A binder at this site on catabolite control protein A, from Microbacteriaceae, had to satisfy several kinds of chemistry at once. A helix offered nonpolar side chains to be covered, a neighboring strand offered backbone groups to be hydrogen-bonded, and an adjoining patch mixed acidic, basic and aromatic residues.

The target sequence, possibly a single domain of the protein, was: MLESRPPSLAYVDGRAEAPDAADRRAGFRAALHESGGEAPAVREECGDFTRASGRAAVERLLAAGLPDAIVCANDQMALGVLDGLAEAGIDVPARVQVTGFDGIEAGRLARPRLTTVHQPMHELGRIAVSTLVERLADPSRPARSLILPVEVLLRESTL

The starting design, a 63-residue minibinder, was: RISLKSNPKGVELDLDFDGDGDSDDLKEEDFEEILEVFEDNLDSDASEQATESAREEFDKEFS

In silico complex, binder last:
């Protein structure tokens, strides 16, 4: 008789007061509901978007018991998680999977390469200023709301 | 008012510049608000990329 246990996850959050952290946390929770099946056990760790805080989160997770996967609110924290797991001799993705968010270059160069979500930050900066220019040229223009698409980058830090 | 939301569906940017002033300094104030929104709402690497791109576009348009 095969008996499975529910998967266990850790979520490494950004700065608690940051609106971006709340948005990413809400998106993470929505994805859990959409996956169906048994709800995983989720442990939330508090970080501050820095690589060092991701590394510190791994130290706490090692003491409490490693989850099946560590989902980070950004790539910098995910890289810190990879650092801490490597120092502890934990195999990624075989023992623990790791994901991030942003799509920064360091994640592409990491070992294992980091599964993440690419945000078009170059376009974000350019469009914000070009919209400012348009508003200065024509102050009657209405407020503008834009959604820039993101892309999932599947790499070696997940199975 | 300027706001930024970053989530798995996309990056949402709301741009509602006040535009009330009567001086060239308004463009710099609005530009600085854009940079503050990036710094406040993005992690440091994402903020740095967006800021670099914004500075390049600003220099292109106003230099």
């Amino acid at each position: 008789m095969l008996e499975s246990r529910p998967p266990s996850l850790a979520y490494v959050d950004g700065r608690a007061e940051a609106p971006d952290a709340a948005d990413r946390r809400a998106g993470f929770r929505a994805a859990l509901h959409e996956s169906g099946g048994e709800a995983p056990a989720v442990r939330e760790e508090c970080g501050d978007f820095t690589r060092a805080s991701g590394r510190a989160a791994v130290e706490r997770l090692l003491a409490a018991g490693l989850p099946d996967a560590i989902v980070c609110a950004n790539d910098q924290m995910a890289l810190g998680v990879l650092d801490g797991l490597a120092e502890a001799g934990i195999d990624v993705p075989a023992r623990v999977q790791v994901t991030g968010f942003d799509g920064i270059e360091a994640g592409r160069l990491a070992r294992p390469r980091l599964t993440t979500v690419h945000q078009p930050m170059h376009e974000l900066g350019r469009i914000a200023v070009s919209t400012l220019v348009e508003r200065l040229a024509d102050p009657s223009r209405p407020a503008r709301s834009l959604i820039l698409p993101v892309e999932v980058l599947l790499r070696e830090s997940t199975l | 008012r300027i706001s930024l939301k970053s989530n798995p569906k996309g990056v949402e940017l709301d741009l509602d510049f006040d535009g009330d002033g009567d001086s060239d300094d308004l463009k710099e104030e609005d530009f600085e608000e854009i940079l503050e929104v990036f710094e406040d709402n993005l992690d440091s690497d994402a903020s740095e990329q967006a800021t670099e791109s914004a500075r390049e576009e600003f220099d292109k348009e106003f230099s």

Every structure and binding outcome described here came from prediction, and none from measurement.

The binder had two strands followed by two helices. Its second strand paired with the target's backbone at Arg144, Leu146 and Leu148, while its helices lay against the target's helical stretch from Met121 to Leu136. Each trial made replacements in the best design so far, called the reference.

## Trial 1: L13Y and D30Y

The predicted affinity of the L13Y, D30Y variant came out behind that of the starting design. In the binder, Leu13 on the second strand had rested against the target's Leu124 and Ala128, and Asp30 on the first helix against its Leu132. The variant could not be placed on the target with confidence. Either bulky ring may have crowded the interface, and neither was kept.

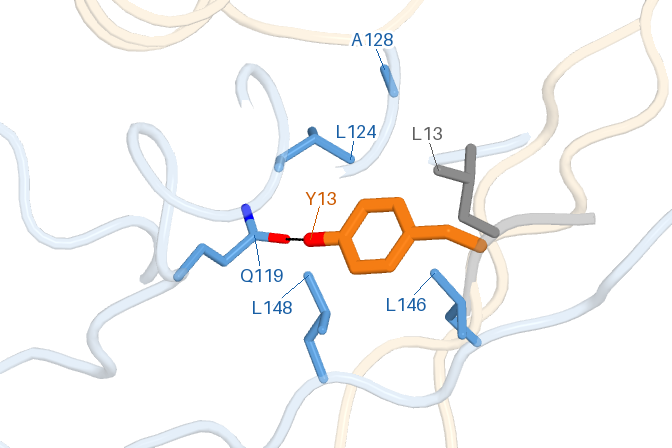
L13Y is shown with the target's Leu124, Ala128 and Leu146, with the old side chain gray, the new one orange and target residues blue. The close-ups each come from a single predicted structure, whose polar contacts are dashed; the discussion ignores those that don't recur across predictions.

## Trial 2: D30G

With D30G, predicted binding improved. The binder's Asp30 had held a carboxylate beside the target's nonpolar Leu132, which Gly30 only grazed. The binder's Leu26 now reached the target's Leu136 and its Ile34 reached Val129, although its Leu13 lost touch with Ala128. Removing a charged side chain plausibly let the helix settle onto this greasy surface. The variant became the reference.

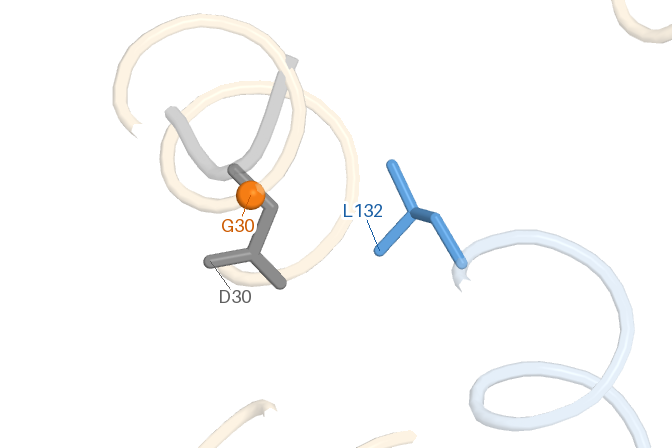
D30G is shown with the target's Leu132.

## Trial 3: L26T

In the modelled complex, the L26T variant bound less favorably than the reference. Leu26, on the binder's first helix, had covered the target's Leu136, and with threonine no reliable arrangement emerged. Threonine is shorter, more polar and less comfortable in a helix, so both packing and local structure may have suffered. Leu26 stayed.

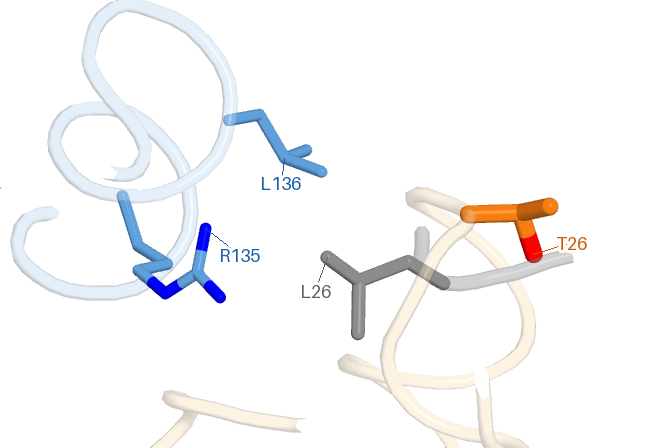
L26T is shown with the target's Arg135 and Leu136.

## Trial 4: L13I and D22N

Together, L13I and D22N left predicted affinity about unchanged. Like leucine, the binder's Ile13 touched the target's Leu124 and kept the backbone hydrogen bond to Leu146, as suits a side chain at home in strands. Binder loop position 22 made no lasting contact in either form. A salt bridge from the binder's Asp43 to the target's Arg24 disappeared, and the reference stood.

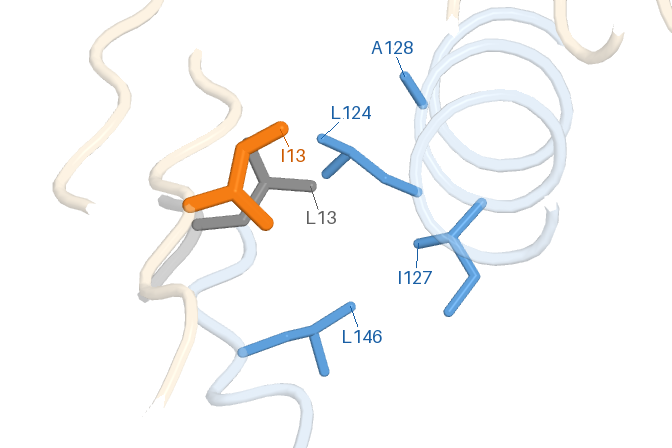
L13I is shown with the target's Leu124, Ile127, Ala128 and Leu146.

## Trial 5: K27I and A54R

The computed affinity of the K27I, A54R variant fell far behind the reference, and both replacements were dropped. The binder's Lys27 had lain against the target's Leu136, and Ala54, on its second helix, against Gly125. The variant had no dependable placement. Alanine facing glycine lets helices approach closely, so arginine may not have fitted, but its effect could not be separated from that of K27I.

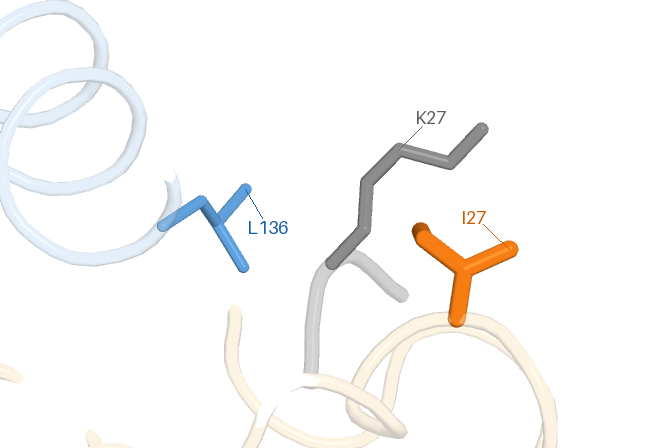
K27I is shown with the target's Leu136, with the variant laid onto the reference's pose.

## Trial 6: L4V and K9F

With L4V and K9F, predicted binding improved, and the pair was carried forward. On the binder's first strand, Val4 only brushed the target's Leu124, where leucine had packed. In the following loop, Lys9 had skimmed the target's Val150, and Phe9 skimmed both Ile147 and Val150.

The binder's Val11 also gained the target's Met121, while its Asp43 exchanged a hydrogen bond to Asn74 for a backbone one to Asp20, bringing like charges close. These mixed changes did not clearly explain the gain or assign it to either replacement.

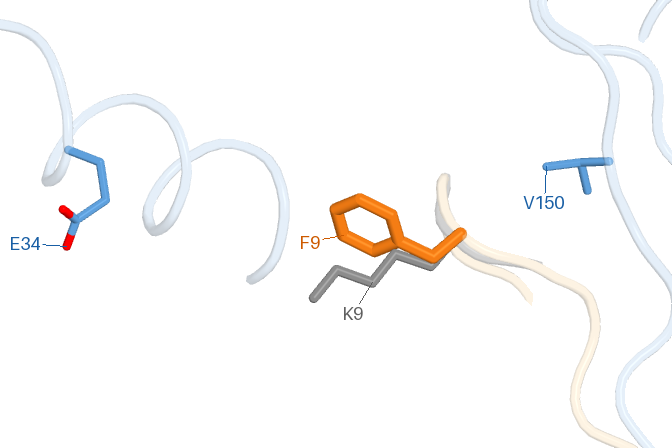
K9F is shown with the target's Glu34 and Val150.

## Trial 7: L13M

In simulation, the L13M variant bound about as favorably as the reference. The binder's Leu13 had touched the target's Leu124 and Leu146. Flexible Met13 reached Ala128 and Leu148 as well, and preserved the strand pairing. A wider set of contacts thus did not ensure a better prediction, and methionine was not adopted.

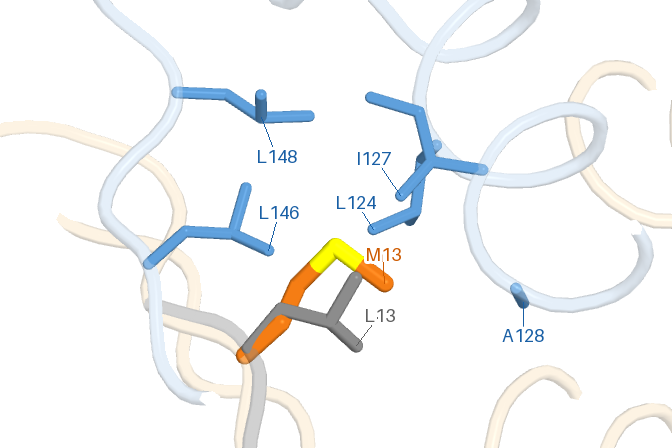
L13M is shown with the target's Leu124, Ala128, Leu146 and Leu148.

## Trial 8: K5R and E12Q

K5R and E12Q together had little effect on expected affinity. These conservative replacements on the binder's strands kept their partners, with position 5 against the target's Asp23 and position 12 against its Ile147. The binder's Val4 settled onto the target's Leu124, its Asn41 left Pro19, and its Asp45 no longer sat near the like-charged Asp102. The reference was retained.

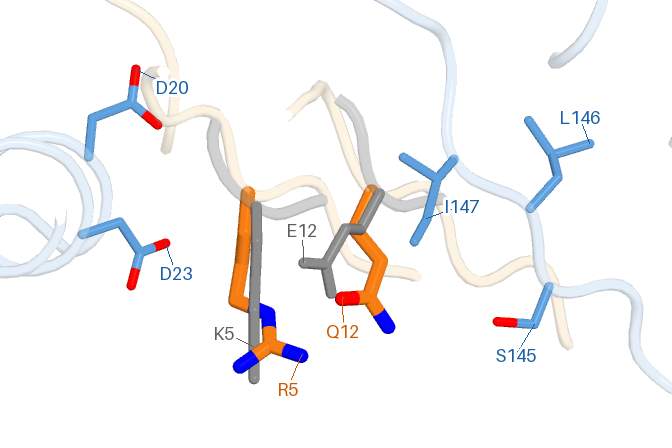
E12Q and K5R are shown with the target's Asp20, Asp23 and Ile147.

## Trial 9: L13I and S44P

The predicted affinity of the L13I, S44P variant came out far ahead, making it the new reference. The binder's Ile13 reproduced leucine's contacts with the target's Leu124 and Leu146. At the start of the binder's second helix, Ser44 had no steady partner, whereas Pro44 packed against the target's Phe49.

Proline sits well against aromatic rings and can stiffen the beginning of a helix. Since L13I had been part of a neutral pair in trial 4, S44P was the likelier cause, though it was never tested alone.

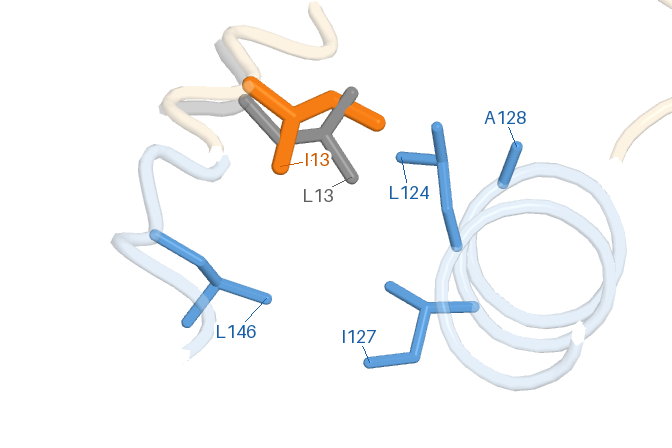
L13I is shown with the target's Leu124, Ile127, Ala128 and Leu146.

## Trial 10: D43T

With D43T, modelled binding was essentially unaffected. The binder's loop residue Asp43 had formed a salt bridge with the target's Arg24, but also lay near its acidic Asp20 and Asp102. Thr43 kept the contact with the target's Phe49, touched Asn74 and hydrogen-bonded to Asp102.

The binder's Asp40 gained a backbone hydrogen bond to the target's Arg15, while its Val11 lost Gln119 and Leu124. Relief from repulsion may have balanced the lost attractions. Asp43 stayed.

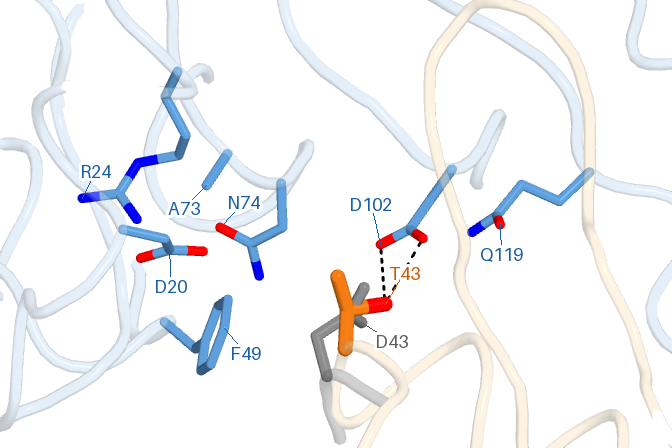
D43T is shown with the target's Asp20, Arg24, Phe49, Asn74 and Asp102.

## Trial 11: G19V and K27R

In the computed complex, the G19V, K27R variant bound about as well as the reference and was set aside. The binder's loop residue Gly19 had no regular contact, while Val19 reached the target's Arg135 and Leu136. Arg27, like lysine, lay against that same leucine.

The binder's Asp16 gained a salt bridge to the target's Arg135, but its Phe17 stopped packing on that arginine and its Leu26 left Leu136. New contacts seemed largely to displace old ones.

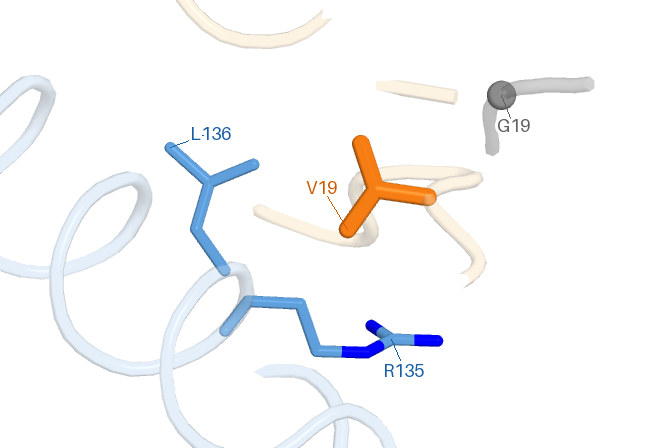
G19V is shown with the target's Arg135 and Leu136.

## Trial 12: D43T and F58Y

D43T with F58Y preserved predicted affinity without raising it. The binder's Thr43 again traded the salt bridge to the target's Arg24 for a hydrogen bond to Asp102. On the second helix, Phe58 had packed against the target's Val129, which Tyr58 met only lightly. As D43T alone had been neutral, the added hydroxyl appeared tolerable. Neither was kept.

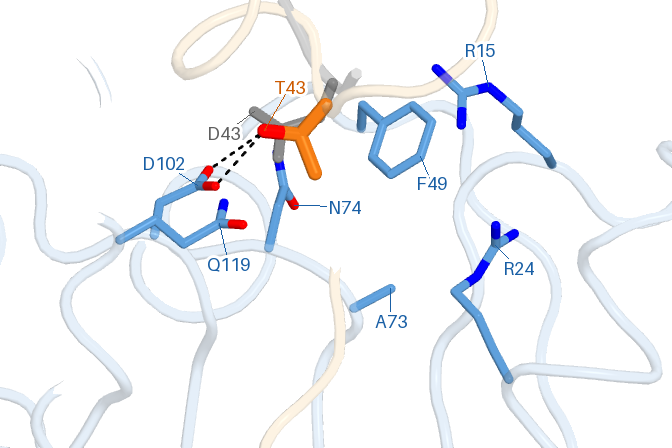
D43T is shown with the target's Arg24, Phe49, Asn74 and Asp102.

## Trial 13: S6K and L15Q

The expected affinity of the S6K, L15Q variant came out far behind the reference. On the binder's strands, Ser6 had hydrogen-bonded to the target's Arg24 and Gln119, and Leu15 had nestled against its Ile127, Ala128 and Thr131. No trustworthy complex was obtained. A lysine beside arginine, or a polar amide in a largely nonpolar hollow, could each have been costly. Both were discarded.

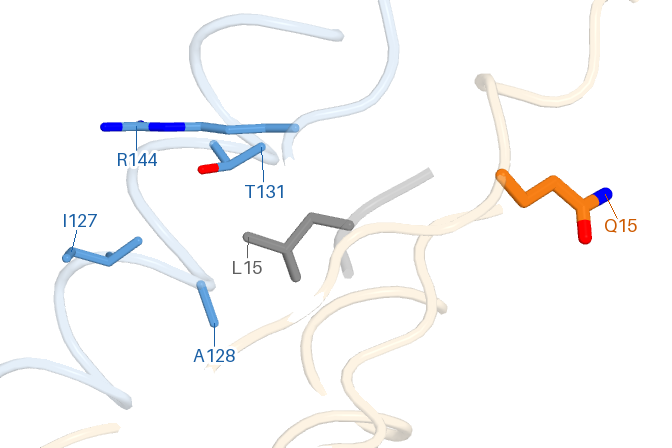
L15Q is shown with the target's Ile127, Ala128 and Thr131, with the variant laid onto the reference's pose.

## Trial 14: S6A and L15I

With S6A and L15I, predicted binding suffered greatly, and the reference stood. Lacking a hydroxyl, the binder's Ala6 lost serine's hydrogen bonds and only grazed the target's Phe101 and Gln119. Its Ile15 kept the backbone bond to the target's Arg144 and the contact with Thr131, but missed Ile127 and Ala128. Isoleucine branches nearer the backbone than leucine, which may have left the hollow poorly filled.

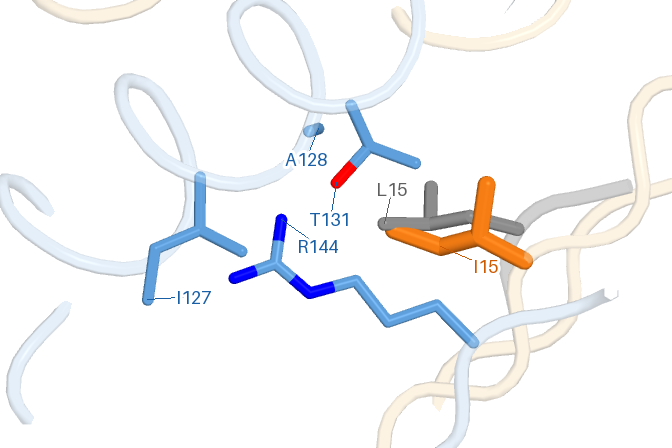
L15I is shown with the target's Ile127, Ala128, Thr131 and Arg144.

## Trial 15: S6G and L42R

In simulation, the S6G, L42R variant bound far less favorably than the reference and was not kept. The binder's Gly6 made a backbone hydrogen bond to the target's Asp23 in place of serine's bonds to Arg24 and Gln119. Its loop residue Leu42 had covered the target's Met121, whereas Arg42 turned to a salt bridge with Asp20 and a backbone bond to Arg15. The new polar contacts, probably competing with water, did not appear to repay the losses.

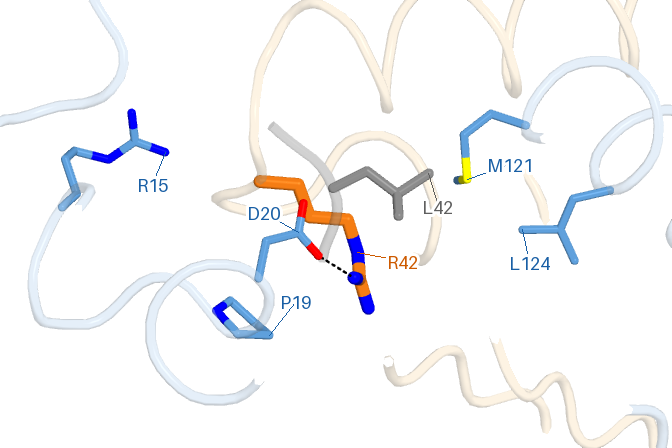
L42R is shown with the target's Arg15, Asp20 and Met121.

## Trial 16: S6A and N41H

S6A with N41H compromised predicted affinity, so the reference remained. The binder's Ala6 rested on the target's Phe101 without serine's hydrogen bonds. At the end of the binder's first helix, Asn41 had merely brushed the target's Pro19 and Asp20, and His41 made no stable contact. Losing so little there pointed toward S6A as the cause. The steeper fall in trial 14 suggested that L15I carried a cost of its own.

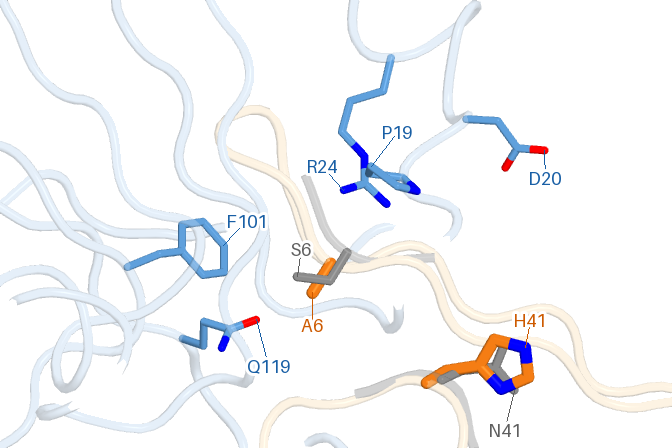
S6A and N41H are shown with the target's Pro19, Asp20, Arg24, Phe101 and Gln119.

## Trial 17: P44R and E61G

The computed affinity of the P44R, E61G variant came out far behind the reference, and neither replacement was adopted. The binder's Arg44 found no steady partner where proline had met the target's Phe49. Late in the same helix, Gly61 scarcely reached the target's Val133, against which glutamate had packed. The result fitted a useful role for Pro44, although glycine could also have loosened the helix.

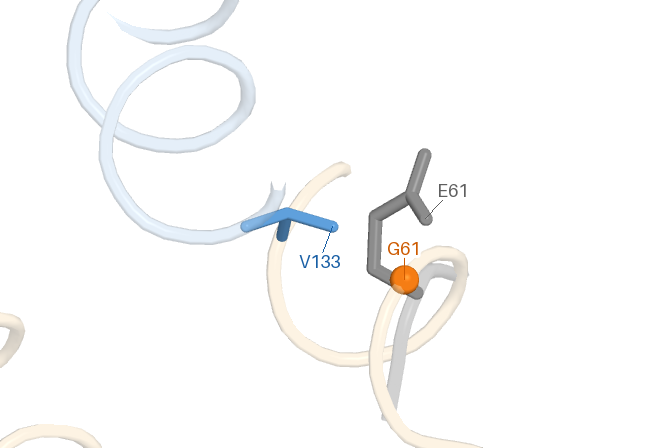
E61G is shown with the target's Val133.

## The final design

The best design was the variant from trial 9, carrying L4V, K9F, L13I, D30G and S44P. It had a confidently modelled interface and was predicted to bind far better than the start.

Its sequence was: RISVKSNPFGVEIDLDFDGDGDSDDLKEEGFEEILEVFEDNLDPDASEQATESAREEFDKEFS

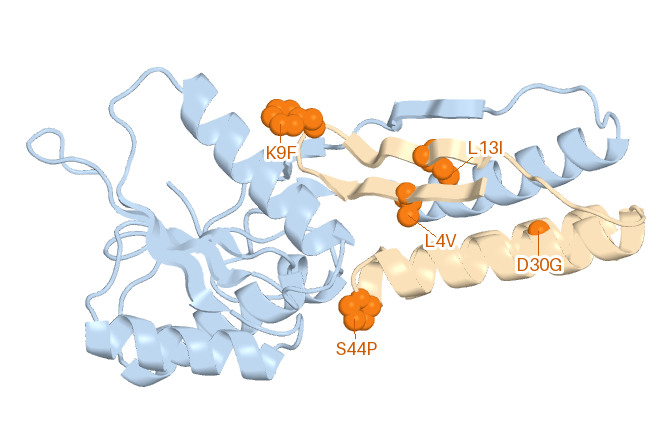
The whole final complex is shown with the target pale blue, the binder pale orange and side chains that differ from the start as orange spheres.

## What the target asked of a binder

The predictions favored a paired strand with aliphatic side chains at binder positions 11, 13 and 15. Position 13 accepted leucine, isoleucine or methionine, while position 15 fared best with leucine. Along the target's helix, they favored nonpolar cover from the binder's Phe17, Leu26, Ile34, Phe38 and Leu42, with small residues at close approaches: Gly30 beside the target's Leu132 and Ala54 against its Gly125. Of these, only Leu26 and Gly30 were supported by single replacements.

At the mixed patch, the predictions favored the binder's Ser6, hydrogen-bonded to the target's Arg24 and Gln119, and its Pro44 against the target's Phe49, though both inferences rested on paired replacements. Binder position 43 took aspartate or threonine about equally well. The changes to avoid, on this computed evidence, were bulk at the close approaches, removal of the Ser6 hydroxyl, and polar or charged side chains in place of the binder's Leu15, Leu26, Leu42 or Pro44.